User: What chemical problem does the catalytic chain of ferredoxin-thioredoxin reductase from flowering plants pose for a nanobody?

Expert: The site mixes helices and loops, with nonpolar residues such as Val42, Ile92 and Phe101 among charged ones such as Asp36, Arg62 and Lys67. A binder has to cover greasy surface without leaving polar groups unpartnered. All structures and binding changes here come from a prediction model's assessment of the interface, not from measurement.

User: These are the sequences, numbered sequentially rather than by an antibody scheme.

Target: MNTYIHTVEPSEKSVEIMRKFSEQYARCSGTYFCIDKGVTSVVIKGLTDHKDLLGAPLCPCRHYDDKAAKANQGFWNSPCVPMRERKECHCILFLMPGTDFAGQELVILINYN

Starting nanobody: QVQLVESGGGLVQAGGSLRLSCAVSGRTLIAYAIGWFRQAPGKEREFVATIGWGSGDTLYADSVKGRFTISRDTAKNMVFLQMNSLKIEDTALYYCAVGRAYEFDKYRDPNYVSYWGQGTQVTVSS

Co-folded model of the target and the binder:
């Protein structure tokens, strides 16, 4: 039996790609990251892990009956990961100014405590 | 800090209904999921239900599907567990549980729960 589990950390290269896209998207969309930088860090790692494993950056805070089937729906190949199809960010990654938990940060700290 | 205040437990006859409530204090707490676990005497704490705080996605243990409904009121920072068609085996101490910034499906596992309530007793009699 394969011992592959979701607890494997994503590669540093993949995480940097996701971080850079997310920072660019926040600037372009007029959104900010969470006031709790640890939440942002975990969400970026979860998105990256899903992209590496499934080919799409499925939100780690959602339930999916079949992740592979959801990943094959194609809309996740957008360059503006993960917001093209999600007006409301359920993982609290991109937040409109003045909403609960919205910070003023446009920089992601990947290994924030 | 997170404070979790459960209420609504009690004694009920089999076939009856109860509604549990969990008030989550602190708007600075960012929760991805809030749910319920239960523990009967001599048994391990087991998953009952969880709801994604932002998404509204729900997940239920097979033993309660169709009988229990979890819901949330984000304006009041509250989560509810409506328990219908109660059975004697539903007797347990029910804990509110908060999951924070982690994969939603892992909240079935108590090791991924970030904060626990003190529990509210549900006793189902014949």
């Amino acid at each position: 039996m394969n011992t592959y589990i979701h607890t494997v950390e994503p590669s540093e290269k993949s995480v940097e790609i996701m971080r850079k896209f997310s920072e660019q998207y926040a600037r372009c969309s007029g959104t900010y990251f969470c006031i709790d930088k640890g939440v942002t860090s975990v969400v970026i790692k979860g998105l990256t892990d899903h992209k590496d494993l499934l080919g799409a950056p499925l939100c780690p805070c959602r339930h999916y009956d079949d992740k592979a089937a959801k990943a094959n729906q194609g809309f996740w190949n957008s360059p503006c990961v993960p917001m093209r199809e999600r007006k409301e960010c359920h993982c609290i990654l991109f937040l409109m100014p003045g909403t609960d938990f919205a910070g003023q940060e446009l920089v992601i700290l990947i290994n924030y405590n | 800090q997170v404070q979790l205040v459960e209420s609504g437990g009690g004694l009920v006859q089999a076939g009856g209904s109860l509604r549990l409530s969990c008030a989550v204090s602190g708007r600075t707490l960012i929760a991805y999921a809030i749910g319920w676990f239960r523990q009967a005497p001599g048994k391990e704490r087991e998953f009952v239900a969880t709801i994604g705080w932002g998404s509204g996605d729900t997940l239920y243990a097979d033993s309660v599907k169709g009988r229990f409904t979890i819901s949330r009121d984000t304006a009041k920072n509250m989560v509810f567990l409506q328990m219908n068609s109660l059975k004697i085996e539903d007797t347990a101490l029910y804990y509110c549980a908060v999951g924070r910034a982690y994969e939603f499906d892992k909240y079935r596992d108590p090791n991924y729960v970030s904060y626990w309530g003190q529990g509210t007793q549900v006793t189902v009699s014949s």

What does I30T+G54T+D57F do to the nanobody?

Expert: This variant ranks lower than the start, which remains the parent sequence. Originally, Ile30 in CDR1 rests against the target's Ile92 and Phe101. In CDR2, Gly54 grazes the target's His90, while Asp57 forms a salt bridge with its Arg62 and a hydrogen bond to its His63 backbone. Phenylalanine can make neither bond, but the variant has no reliable pose, and no single edit can be blamed.

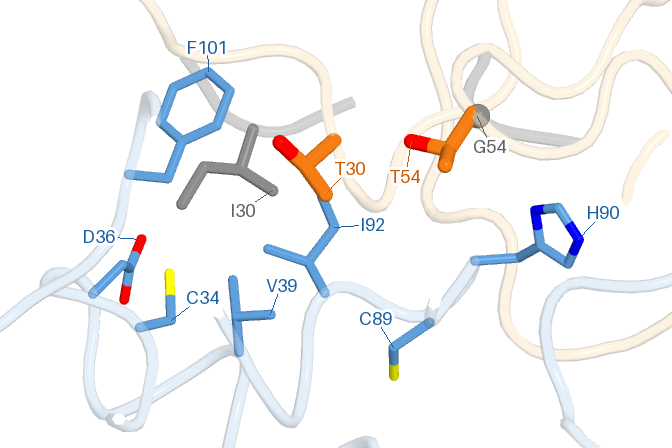
I30T+G54T overlaid on the earlier pose near the target's Val39, His90, Ile92 and Phe101, with old side chains gray, new ones orange and target residues blue. Throughout, dashed lines are the polar contacts of just the one model drawn; the text follows the consensus of the predictions, so the two can differ.

User: What about F104W in CDR3?

Expert: It is predicted to bind worse. The binder's Phe104 lies against the target's Cys61, Arg62 and His63, with a backbone-to-backbone hydrogen bond to Pro60. Tryptophan may be too bulky here, though its placement is uncertain.

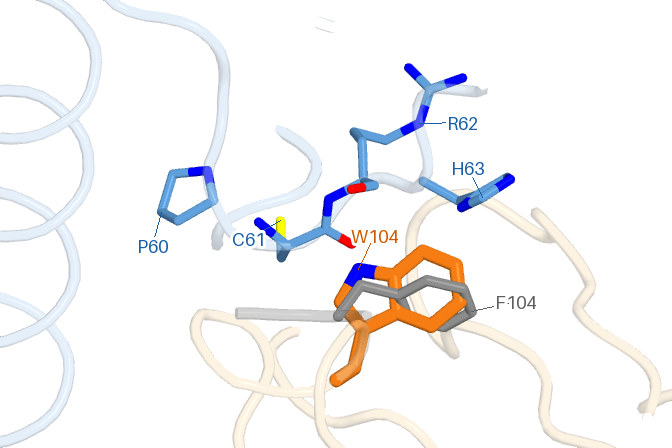
F104W overlaid on the earlier pose beside the target's Pro60, Cys61, Arg62 and His63.

User: And Y102N, in the same loop?

Expert: That is a poorer predicted binder, with no dependable pose. The binder's Tyr102 only brushes the target's Val42 and Pro60, so its contacts do not explain the drop.

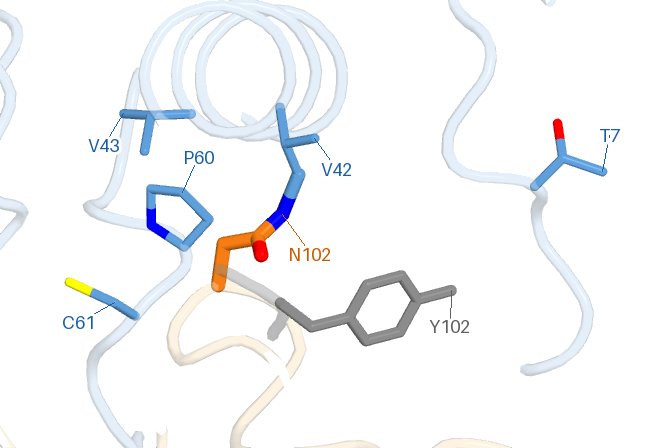
Y102N near the target's Val42, Val43 and Pro60.

User: How does G54Y+E103D+K106Y fare?

Expert: It is predicted to boost binding and becomes the parent sequence. Tyr54 reaches the target's Ile92 and Phe101, which glycine could not, while the binder's Ile30 leaves Ile92. In CDR3, Asp103 keeps glutamate's hydrogen bond to the target's His50 and salt bridge to its Lys67. Position 106 merely trades a faint contact with the target's Thr7 for one with Asp49. Aromatic cover of the nonpolar patch is a plausible cause, but the edits are not separated.

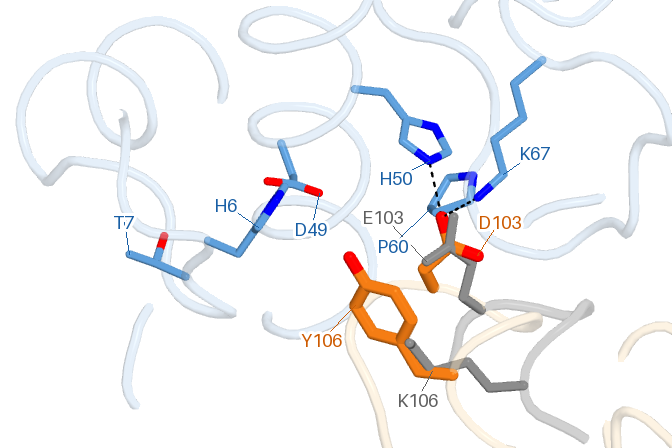
E103D+K106Y near the target's Thr7, Asp49, His50 and Lys67.

User: What happens with R100W in CDR3?

Expert: The edit is predicted to be damaging. The binder's Arg100, salt-bridged to the target's Asp36 at the start, now lies along its Gly38 and Val42. A rigid ring may fit less well than a flexible chain, but no trustworthy pose emerges to show it.

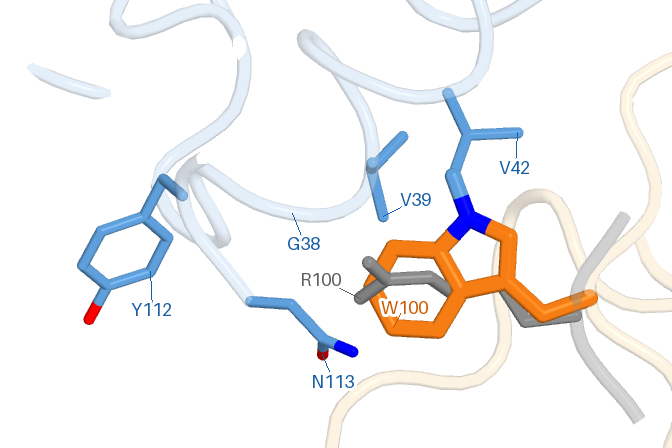
R100W near the target's Gly38, Val39 and Val42.

User: And Y32L in CDR1?

Expert: This variant ranks higher and is carried forward. Tyr32 leans on the target's Cys61, whereas Leu32 settles on its Val42, where a compact aliphatic side chain probably fits well. Elsewhere, the binder's Asp105 gains packing on the target's His63, and Arg100 loses touch with the target's Gly38.

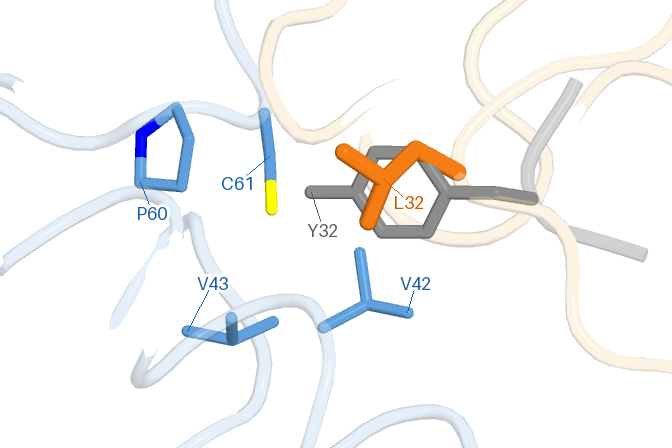
Y32L beside the target's Val42, Val43 and Cys61.

User: What does L32M+Y54A+S55G do?

Expert: It is predicted to bind far worse. Met32 extends from the target's Val42 to Val43 and Cys61, and Gly55, like serine, hardly touches the target. Ala54 meets the target's His90 but gives up tyrosine's hold on Val39, Ile92 and Phe101, although the binder's Ile30 moves onto the latter two. The binder's Tyr102 also loses a hydrogen bond to the target's Glu9. Removing the ring at 54 is a likely, though unisolated, cause.

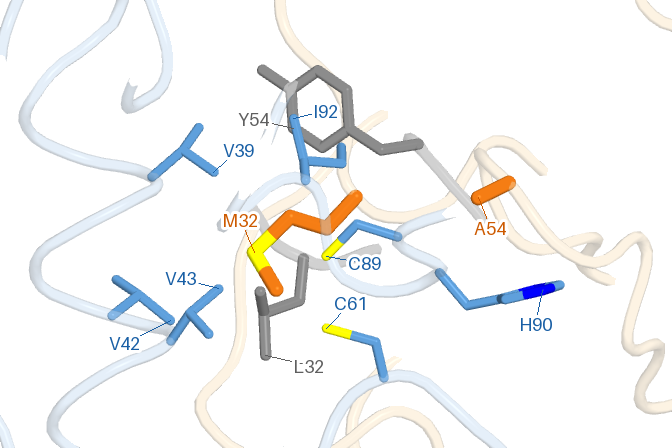
L32M+Y54A among the target's Val42, Cys61, His90 and Ile92.

User: How about F104I?

Expert: It is predicted to diminish binding. Ile104 keeps the backbone bond to the target's Pro60 and the packing on Cys61 and Arg62, but no longer reaches His63, against which the binder's Asp105 also stops packing. With tryptophan ranking lower too, this spot seems to suit a phenyl ring's size and shape.

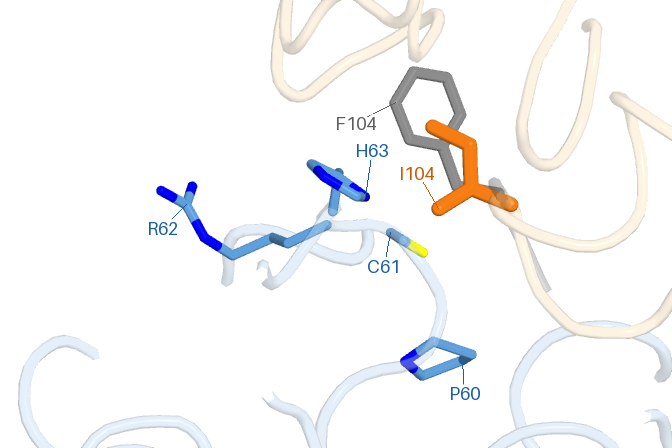
F104I beside the target's Pro60, Cys61, Arg62 and His63.

User: And I30N?

Expert: That edit is predicted to be advantageous and joins the parent sequence. By now the binder's Ile30 only skims the target's Val39. Asn30 sits against the target's Gly38, and the binder's Tyr54 gains contact with the target's Cys34. A polar residue may suit a position that no longer covers the greasy patch.

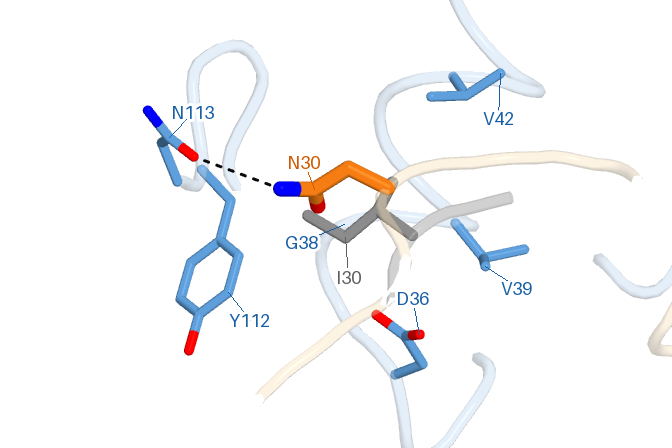
I30N near the target's Asp36, Gly38 and Val39.

User: What comes of D57R+Y102R+F104E?

Expert: The variant ranks far lower and cannot be placed with confidence. In the parent sequence, Asp57 bonds to the target's His63 backbone, Tyr102 bonds to its Glu9 and lies on Val42 and Lys45, and Phe104 covers its Cys61 to His63. Replacing both rings with charges and reversing another charge could disturb all of these contacts, so the blame cannot be divided.

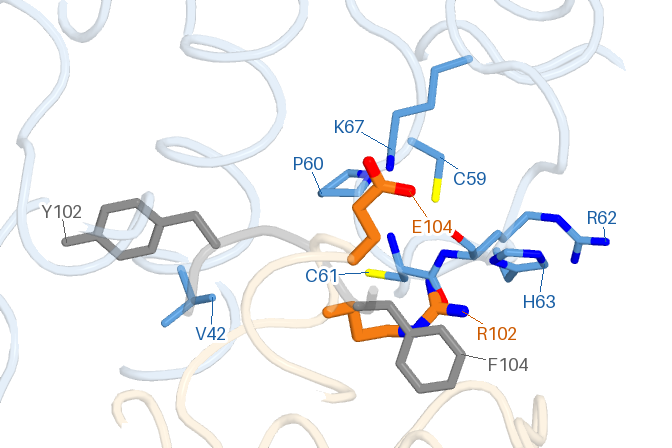
Y102R+F104E overlaid on the earlier pose near the target's Val42, Cys61, Arg62 and His63.

User: What about A101I in CDR3?

Expert: It is a much poorer predicted binder. Either side chain only grazes the target's Val42. The binder's Tyr102 and Asp105 gain packing on the target's Gly46 and Lys67, respectively, but the backbone of its Leu29 loses a hydrogen bond to the target's Asp36. The added bulk may shift the loops.

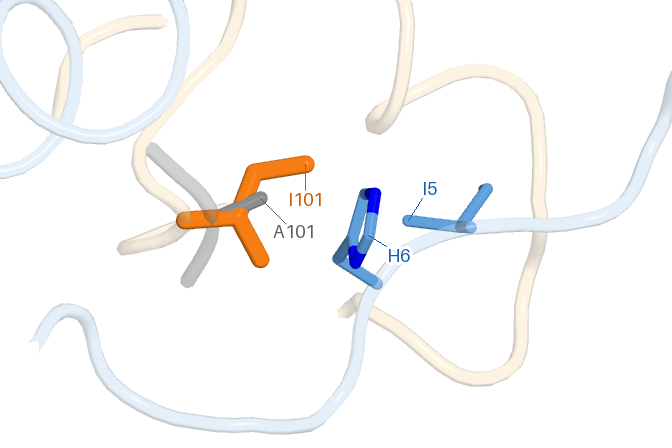
A101I with the target's Ile5 and His6.

User: And A101G?

Expert: Glycine is predicted to be tolerated, with about the same rank, so alanine stays. The faint contact with the target's Val42 persists, though the binder's Asp105 stops packing on the target's His63. Smallness seems to be what matters at 101.

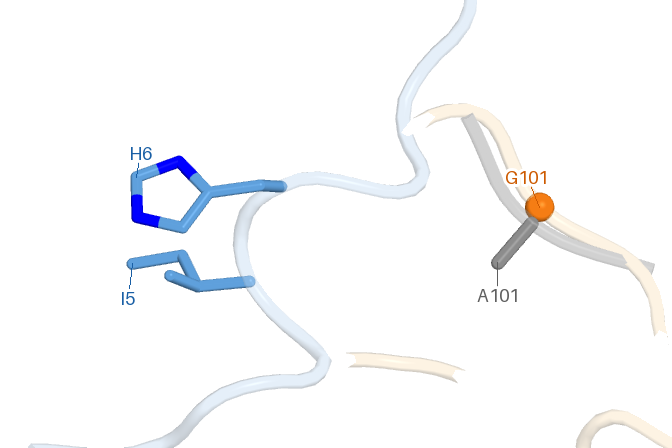
A101G with the target's Ile5 and His6.

User: How does L32W fare?

Expert: It is predicted to diminish binding sharply. Trp32 still meets the target's Val42, but the binder's Leu29 loses its bond to the target's Asp36, and Tyr54 parts from the target's Cys34. Since leucine also outranks tyrosine, large rings here probably displace neighboring contacts.

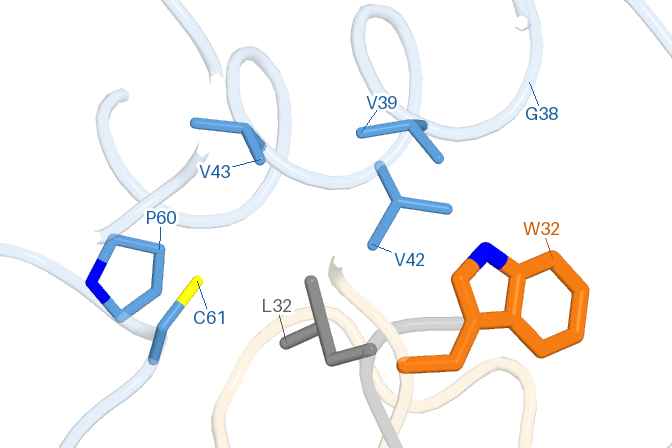
L32W near the target's Val39, Val42 and Cys61.

User: What does D103Y do?

Expert: This variant is predicted to bind much worse. Tyr103 hydrogen-bonds to the target's Asp49 and rests on Asp49 and His50, but aspartate's hydrogen bond to His50 and salt bridge to Lys67 are gone. The new contacts apparently cannot replace a well-paired negative charge.

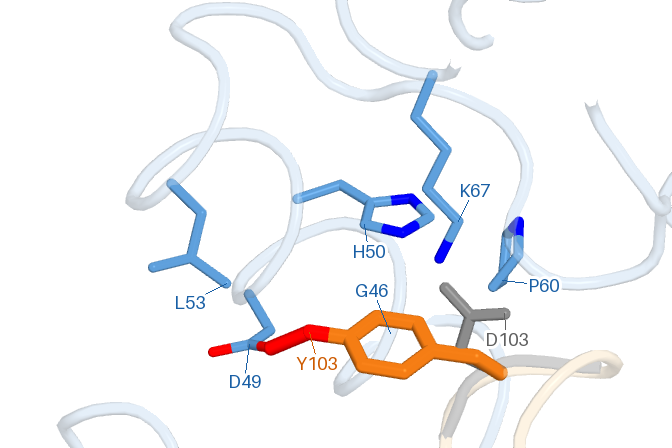
D103Y among the target's Asp49, His50 and Lys67.

User: And Y112H in the binder's CDR3?

Expert: It ranks about level with the parent sequence, which is kept. The binder's Tyr112 leans on the target's His6, while histidine hardly reaches it, suggesting that this contact adds little.

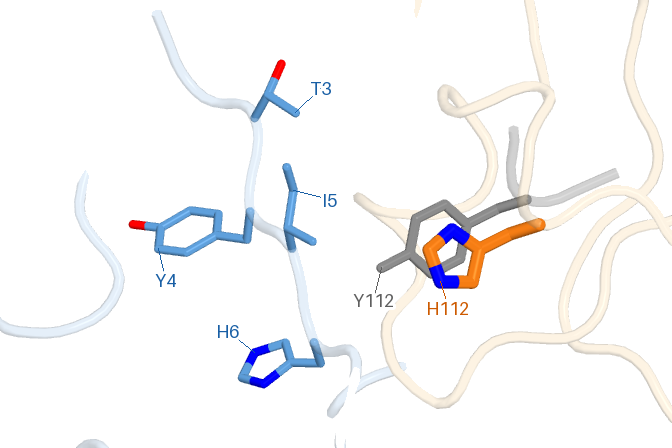
Y112H near the target's Ile5 and His6.

User: What about Y112D?

Expert: Predicted binding is essentially unchanged, and tyrosine stays. Asp112 only brushes the target's Thr7, while the binder's Ser55 gains a hydrogen bond to the target's Cys61 backbone. Position 112 appears permissive.

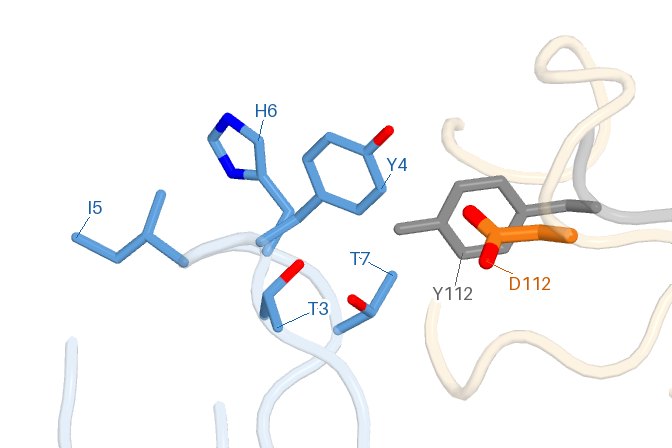
Y112D near the target's His6 and Thr7.

User: Which design is best overall?

Expert: The one carrying I30N+Y32L+G54Y+E103D+K106Y ranks far above the start and has a confidently predicted interface.

Final nanobody: QVQLVESGGGLVQAGGSLRLSCAVSGRTLNALAIGWFRQAPGKEREFVATIGWYSGDTLYADSVKGRFTISRDTAKNMVFLQMNSLKIEDTALYYCAVGRAYDFDYYRDPNYVSYWGQGTQVTVSS

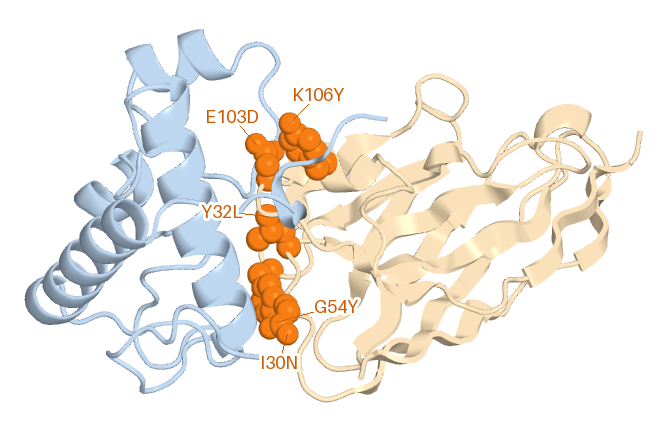
The whole final complex, with the target pale blue, the binder pale orange and side chains that differ from the start as orange spheres.

User: What does this target want from a binder?

Expert: In CDR3, the predictions favor phenylalanine at 104 against the target's Cys61 to His63, an acid at 103 for its His50 and Lys67, and tyrosine at 102 by its Glu9. The binder's Asp105, never varied, also engages the target's His63 and Lys67.

In CDR1, they favor leucine at 32 on the target's Val42 and asparagine at 30 by its Gly38. In CDR2, they point to tyrosine at 54 over the target's Val39, Ile92 and Phe101, and aspartate at 57 for its His63 backbone, though neither position is tested alone.

Binder position 112 accepts varied chemistry. The predictions disfavor large rings at 32, tryptophan at 100, bulk at 101, losing the charge at 103, and either a larger ring or a branched side chain at 104.